# Designing a minibinder for a euryarchaeal RNA-binding protein

The target is an RNA-binding protein from Euryarchaeota, possibly a single domain of it.

Target sequence: MHIRSRHHIRSNNVKKILKELEKIFGTSDIDAKFKGKRFELLKTGPYDIILVDGEPLLFMPDGEPFLTVKGALSIKPERRVVVVDAGATRFVVNGADVMRPGIVQADPDIEAGNLVIVVEELHKKALAIGRALVPGDDMMGRSGKVVKSVHYVGDALWKII

Starting minibinder: MSLEDRLVFILERLLRERGLIILVVKSEPVSENRYRFYIKVRSEDDSSVPLPYTFEDDVSASEEEIREVAERVEEAYERKKRELRQ

In silico complex, binder last:
Amino acid sequence: MHIRSRHHIRSNNVKKILKELEKIFGTSDIDAKFKGKRFELLKTGPYDIILVDGEPLLFMPDGEPFLTVKGALSIKPERRVVVVDAGATRFVVNGADVMRPGIVQADPDIEAGNLVIVVEELHKKALAIGRALVPGDDMMGRSGKVVKSVHYVGDALWKII
Amino acid sequence: MSLEDRLVFILERLLRERGLIILVVKSEPVSENRYRFYIKVRSEDDSSVPLPYTFEDDVSASEEEIREVAERVEEAYERKKRELRQ
């Protein structure tokens, strides 16, 4: 992963990013973690990455702001969470997509196309950020791919800076 | 529907006919018509087996090979299940 540029984000743009995250995760969680911090934008090929006090806690897949796995581990959000079978952990941290039988539980408010946080069932630790292919109330069943991997523990984003 | 997606769909259906379900899949292209799949599979009816079993392996398939792959996955899963029942 190649960094094309690194620069500070102006406060107006930070406010816009944080408002979008607040709509997803609620104001108190976002304020507790991000208010008063220094934001930098890393331009890369796949997506823009946002450093918060030097840590890659946010990114912009397809231009949409969301938590990275490091961000999700820090905030531990309750919304947009998809819980996977404990036996799936090793595959998910290697970039695997999740099929319906691998889902233990999913936030019912997830809509198809949403970014989601994939966590393991034992400790609810974030493993990956994915894109929902179906609504949250349609994620359990006997067959079908339901979450496509976007970013995971150990990938290029995880290893940046 | 991409070839990758079609192969996963076919493999998933064939394994279900054998009582197995796929929990997760990672796919990598090997050639124009062939993918390597890293899958985690278990019995659909875990209540009929004293201990839950999973199968983890990579399998390479083209459209022509997918039925034989499903048979090999089932055979490997059953072998693993017998070993764990020791």
């Amino acid at each position: 992963m190649h960094i094309r540029s690194r620069h500070h984000i102006r406060s107006n743009n930070v406010k816009k990013i944080l408002k979008e995250l607040e709509k997803i995760f609620g104001t108190s969680d976002i304020d507790a973690k991000f208010k008063g911090k220094r934001f930098e934008l890393l331009k890369t090929g796949p997506y823009d990455i946002i450093l918060v006090d030097g840590e890659p806690l946010l990114f912009m897949p397809d231009g949409e702001p969301f938590l990275t796995v490091k961000g999700a581990l820090s905030i531990k959000p309750e919304r947009r969470v998809v819980v996977v079978d404990a036996g799936a952990t090793r595959f998910v941290v290697n970039g695997a997509d999740v099929m319906r039988p691998g889902i233990v539980q999913a936030d019912p408010d997830i809509e198809a196309g949403n970014l989601v946080i994939v966590v393991e069932e034992l400790h609810k630790k974030a493993l990956a950020i994915g894109r929902a292919l179906v609504p949250g109330d349609d994620m359990m069943g006997r067959s079908g791919k339901v979450v496509k991997s976007v970013h995971y523990v150990g990938d290029a984003l995880w290893k940046i800076i | 529907m991409s070839l990758e997606d079609r192969l996963v769909f076919i493999l998933e259906r064939l394994l279900r006919e054998r009582g197995l379900i796929i929990l997760v899949v990672k796919s990598e292209p090997v050639s124009e018509n062939r993918y390597r799949f890293y899958i985690k599979v278990r019995s659909e009816d875990d209540s009929s087996v004293p201990l839950p079993y999973t199968f983890e392996d990579d399998v390479s398939a083209s459209e022509e090979e997918i039925r034989e792959v499903a048979e090999r996955v089932e055979e490997a899963y059953e072998r693993k299940k017998r070993e764990l029942r020791q």

All structures and effects on binding described here are computed, not measured.

## The first helix and the paired strand

Trial 1 combines Glu12Gln, Leu23Gln and Val25Phe, which are predicted to diminish binding sharply. In the starting binder, helix residue Glu12 hydrogen-bonds to the backbone of target Gly144, while Leu23 and Val25 in the first strand pair with the backbone of target Met99 and Asp97. The variant has no reliable modelled placement, so the loss cannot be traced to one mutation. The starting design is kept.

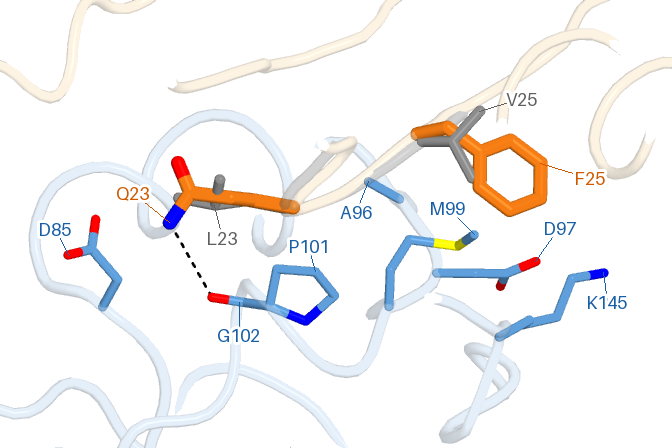
Leu23Gln and Val25Phe near target Asp97, Met99 and Pro101, with old side chains gray, new ones orange and target residues blue. These views use one predicted model apiece and draw its polar contacts as dashes; the text follows the consensus of the predictions, so the two can differ.

Trial 2 introduces Glu12Asp, Ile21Leu and Val24Ala, and the set is predicted to boost binding. Asp12 retains the bond to target Gly144 and also touches Met99. Leu21, in the first strand, adds target Arg142 to its contact with Pro101. The smaller Ala24 gives up target Ala88 and Val98 but still meets Phe91. Their separate contributions are unknown, and all three carry forward in the best design so far.

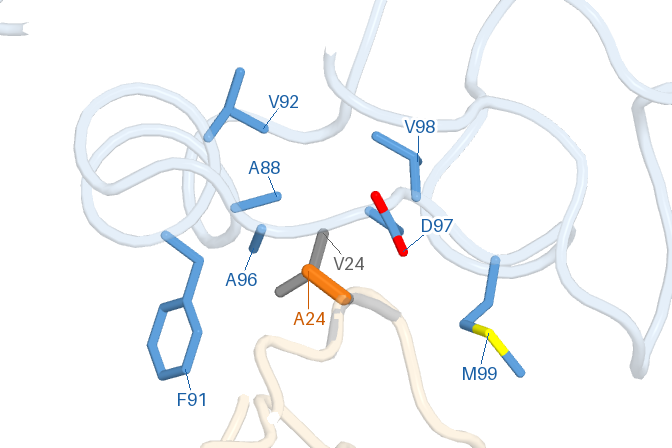
Val24Ala beside target Ala88, Phe91 and Val98.

In trial 3, Asp12Asn, Leu23Val and Lys40Thr are predicted to diminish binding greatly. Asn12 loses target Met99 and Gly144, Val23 no longer reaches target Asp85, and Thr40 in the second strand lets go of target Gly87. Binder Pro50 picks up Gly87, but Val8 and Ala24 lose their target contacts. A generally looser fit may explain the result, and the set is dropped.

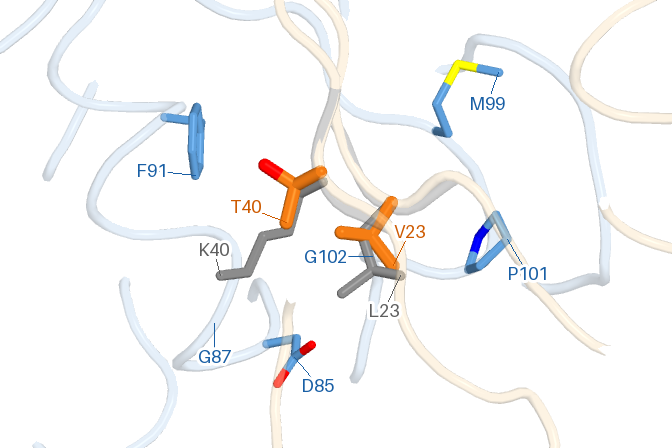
Leu23Val and Lys40Thr with target Asp85, Gly87, Phe91 and Pro101.

## The margins of the interface

Trial 4 brings Val30Leu, Tyr38Pro and Ser60Asp, together predicted to boost binding. Binder loop positions 30 and 60 have no lasting contact with the target before or after, and position 38 in the second strand only grazes target Phe91 either way. The contacts do not explain the gain. This variant becomes the best design so far.

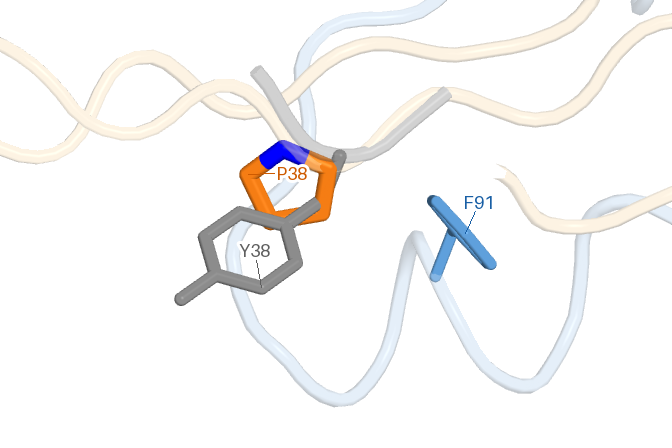
Tyr38Pro near target Phe91.

Trial 5, Asp5Tyr in the first helix, leaves predicted binding essentially unchanged. Asp5 forms a salt bridge with target Lys145, whereas tyrosine finds no stable partner. Binder Glu4 takes over the bridge, which may make up for the loss, although it also comes near the like charge of target Asp97. Asp5 stays.

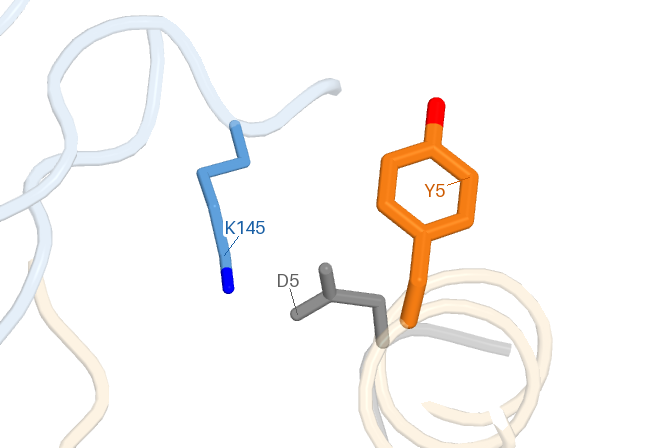
Asp5Tyr and target Lys145.

## Around target Met99 and Pro101

Trial 6 tests Leu23Asp, which is predicted to diminish binding severely. The backbone bond to target Met99 survives, as do contacts with Pro101 and Gly102. However, a carboxylate now replaces the hydrophobic side chain that lay against target Asp85. Charge repulsion and the cost of stripping water from the new group probably both contribute, and Leu23 is retained.

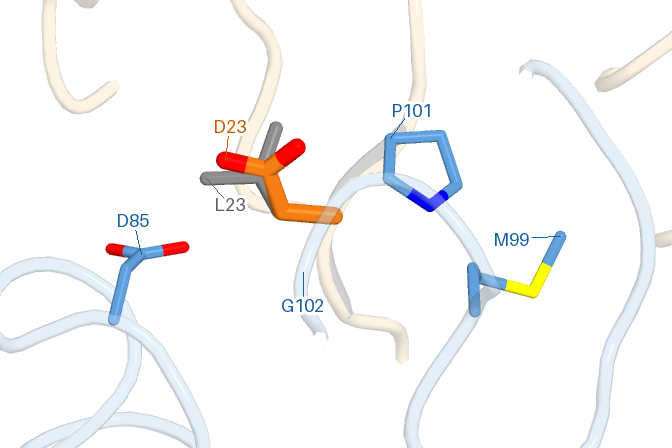
Leu23Asp among target Asp85, Met99, Pro101 and Gly102.

With Asp12Asn alone, trial 7 is predicted to diminish binding greatly. Asparagine preserves the contacts with target Met99 and Ser143 and the bond to Gly144. The only contact lost is between binder Lys26 and target Gly95, which hardly explains so large an effect. Because the two side chains are similar in shape, the negative charge may be what matters, in a target loop that carries Arg142 and Lys145. Asp12 remains.

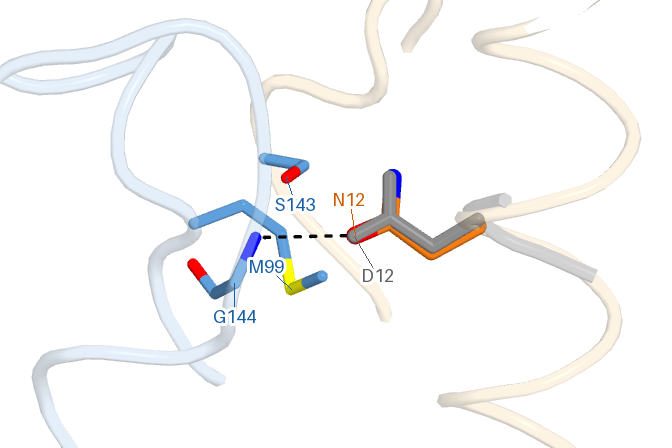
Asp12Asn beside target Met99, Ser143 and Gly144.

Trial 8 joins Asp12Tyr, Val25Lys and Lys40Leu, and predicted binding falls steeply. The mutations replace the acid at target Gly144, the valine against target Met99 and the lysine that hydrogen-bonds to the backbone of target Gly87. No dependable bound structure emerges, so the new contacts are unknown. Losing the charge at position 12 could contribute, as trial 7 suggests. The variant is discarded.

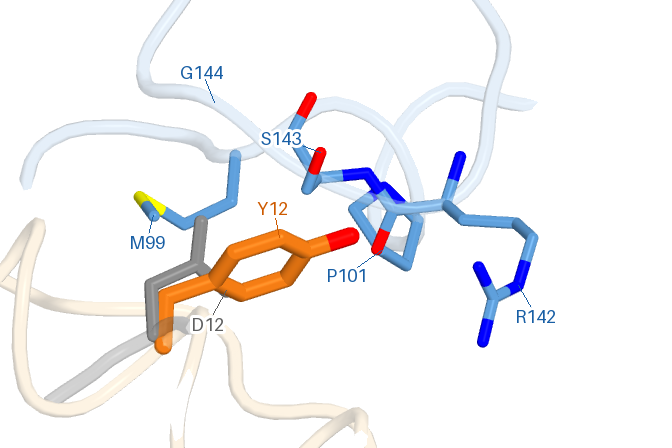
Asp12Tyr, with the variant overlaid on the earlier design's pose, near target Met99, Ser143 and Gly144.

## Near target Arg142 and Asp85

Trial 9 makes Leu21Phe and is predicted to diminish binding. Like leucine, the ring lies against target Pro101 and Arg142, but binder Arg16 loses its contact with Arg142. The bulkier residue may disturb how this corner fits together, so Leu21 is kept.

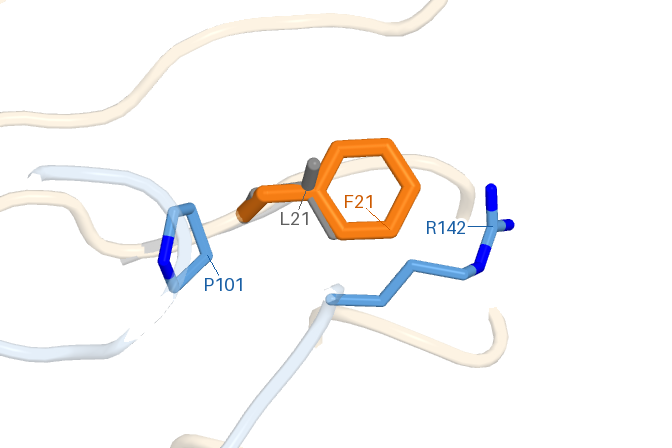
Leu21Phe with target Pro101 and Arg142.

In trial 10, Arg42Glu has no appreciable effect on predicted binding. Arg42, in the binder's second strand, only brushes target Asp85 and Pro101. Glutamate brings a like charge near Asp85 without an evident penalty, perhaps because this peripheral position stays exposed to water. The mutation is not adopted.

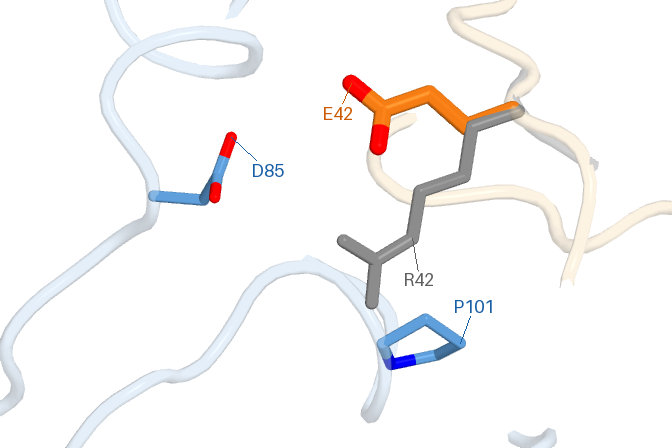
Arg42Glu near target Asp85 and Pro101.

Trial 11 combines Leu21Trp, Pro38Leu and Ile39Trp, which are predicted to diminish binding substantially. Trp21 still meets target Pro101 and Arg142, and positions 38 and 39 remain marginal to target Phe91. Binder Thr54 gains contact with Phe91, but Glu44 loses its salt bridge to target Arg142 and Lys26 loses target Gly95. Crowding at position 21 would agree with trial 9, although the other mutations could also be responsible. None is kept.

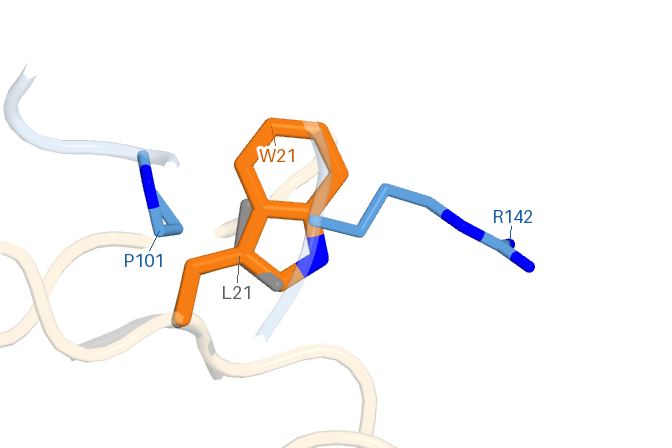
Leu21Trp beside target Pro101 and Arg142.

Predicted binding holds about level in trial 12, Arg16Tyr. This residue of the binder's first helix rests against target Arg142 and Ser143 in both versions. Tyrosine removes the repulsion between the arginines but forfeits a hydrogen bond to Ser143, and these effects may cancel. Arg16 stays.

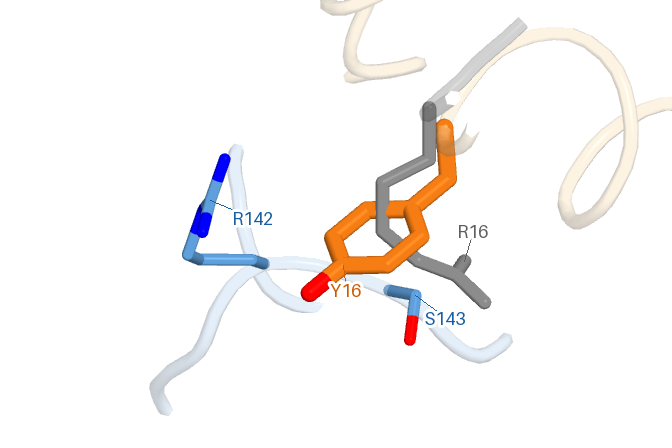
Arg16Tyr with target Arg142 and Ser143.

## Across the binder's sheet

Trial 13 introduces Ile22Met, Val25Asn and Pro52Ile, and the combination is predicted to diminish binding. Met22 preserves contact with target Met99, and Ile52 in the third strand preserves contact with target Phe91. Asn25 keeps its backbone bond to target Asp97, yet both it and binder Val8 lose Met99. Weaker hydrophobic cover of that methionine is a plausible cause, though not an isolated one. The set is rejected.

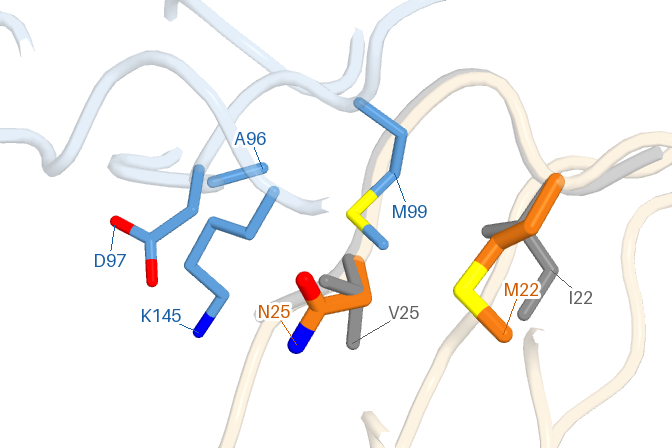
Val25Asn and Ile22Met near target Asp97 and Met99.

Arg42Phe, in trial 14, is predicted to diminish binding markedly. Phenylalanine grazes target Pro101 and loses arginine's faint contact with target Asp85, too small a change to explain the result. Since glutamate is tolerated here, the position may simply suit a flexible, polar side chain better than an aromatic ring. Arg42 is retained.

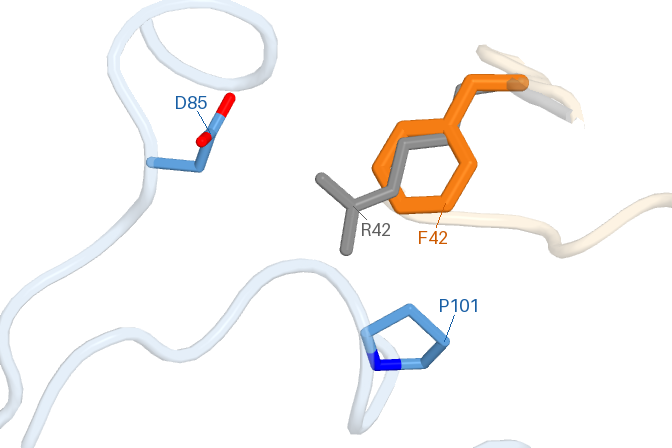
Arg42Phe with target Asp85 and Pro101.

Trial 15 isolates Val25Lys, which is predicted to diminish binding drastically. The binder shifts on the target, and position 25 loses both its backbone bond to target Asp97 and its contact with Met99. Binder Val8 and Asp12 also leave Met99. Valine favors strands and provides a compact hydrophobic surface, which a long, charged lysine apparently cannot replace. Val25 stays.

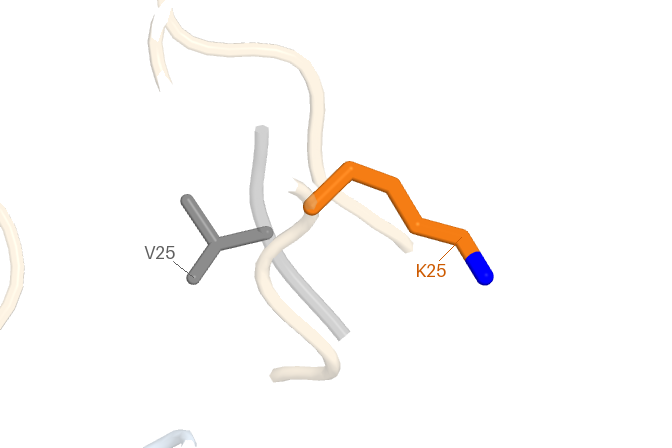
Val25Lys, with the old binder overlaid on the new pose and no target residue close enough to be drawn.

Trial 16 tests Lys40Leu alone, and it is predicted to boost binding. Lysine touches target Gly87 and Phe91 and hydrogen-bonds to the Gly87 backbone. Leucine gives up Gly87 and settles against Ala88 and Phe91, so nonpolar contact with this target helix seems to be worth more than the hydrogen bond. The mutation is kept. It was also present in trial 8, showing that a useful change can be masked by its companions.

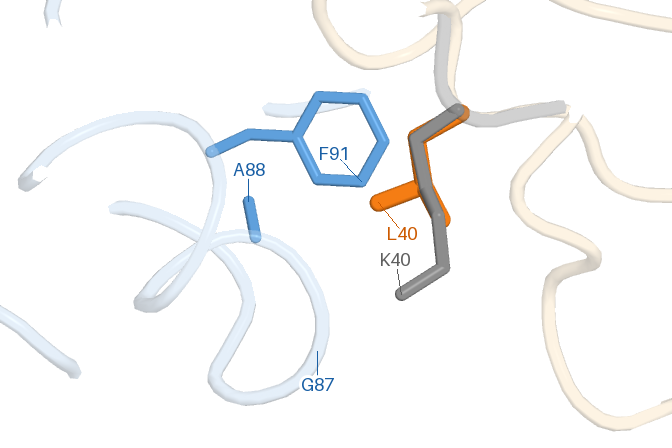
Lys40Leu with target Gly87, Ala88 and Phe91.

## What this target wants from a binder

The best design overall comes from trial 16 and carries Glu12Asp, Ile21Leu, Val24Ala, Val30Leu, Tyr38Pro, Lys40Leu and Ser60Asp. It is predicted to bind far better than the starting design, with a confidently modelled interface.

Final minibinder: MSLEDRLVFILDRLLRERGLLILAVKSEPLSENRYRFPILVRSEDDSSVPLPYTFEDDVDASEEEIREVAERVEEAYERKKRELRQ

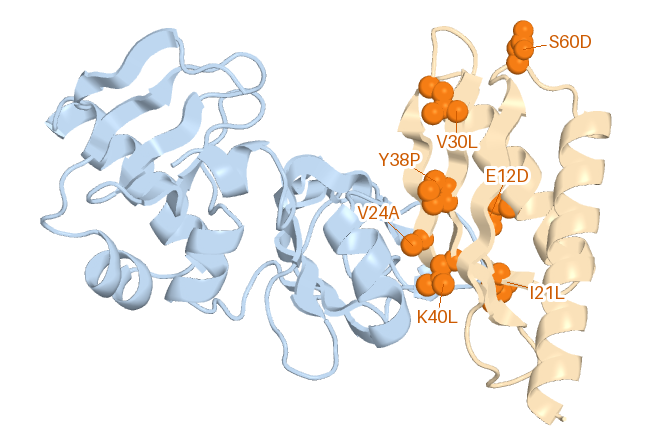
The final complex, with the target pale blue, the binder pale orange and side chains that differ from the start shown as orange spheres.

The predictions favor a binder strand that pairs with target Asp97 and Met99 through the backbones of positions 25 and 23, with aliphatic side chains at both. Leu23 covers target Pro101 and Gly102, while Val25 and Ile22 cover Met99. Against target Phe91, they favor leucine at position 40, accompanied in this design by Ala24 and Pro52.

At the target loop from Arg142 to Lys145, the predictions favor aspartate at binder position 12 over its neutral counterpart, and leucine at 21 over an aromatic ring. Salt bridges from binder Asp5 and Glu44 flank this region. Positions 5 and 16 each tolerate tyrosine, and position 42 accepts either charge.

The changes to avoid, by these predictions, are an acid at binder position 23, lysine at 25, loss of the negative charge at 12, and phenylalanine at 21 or 42.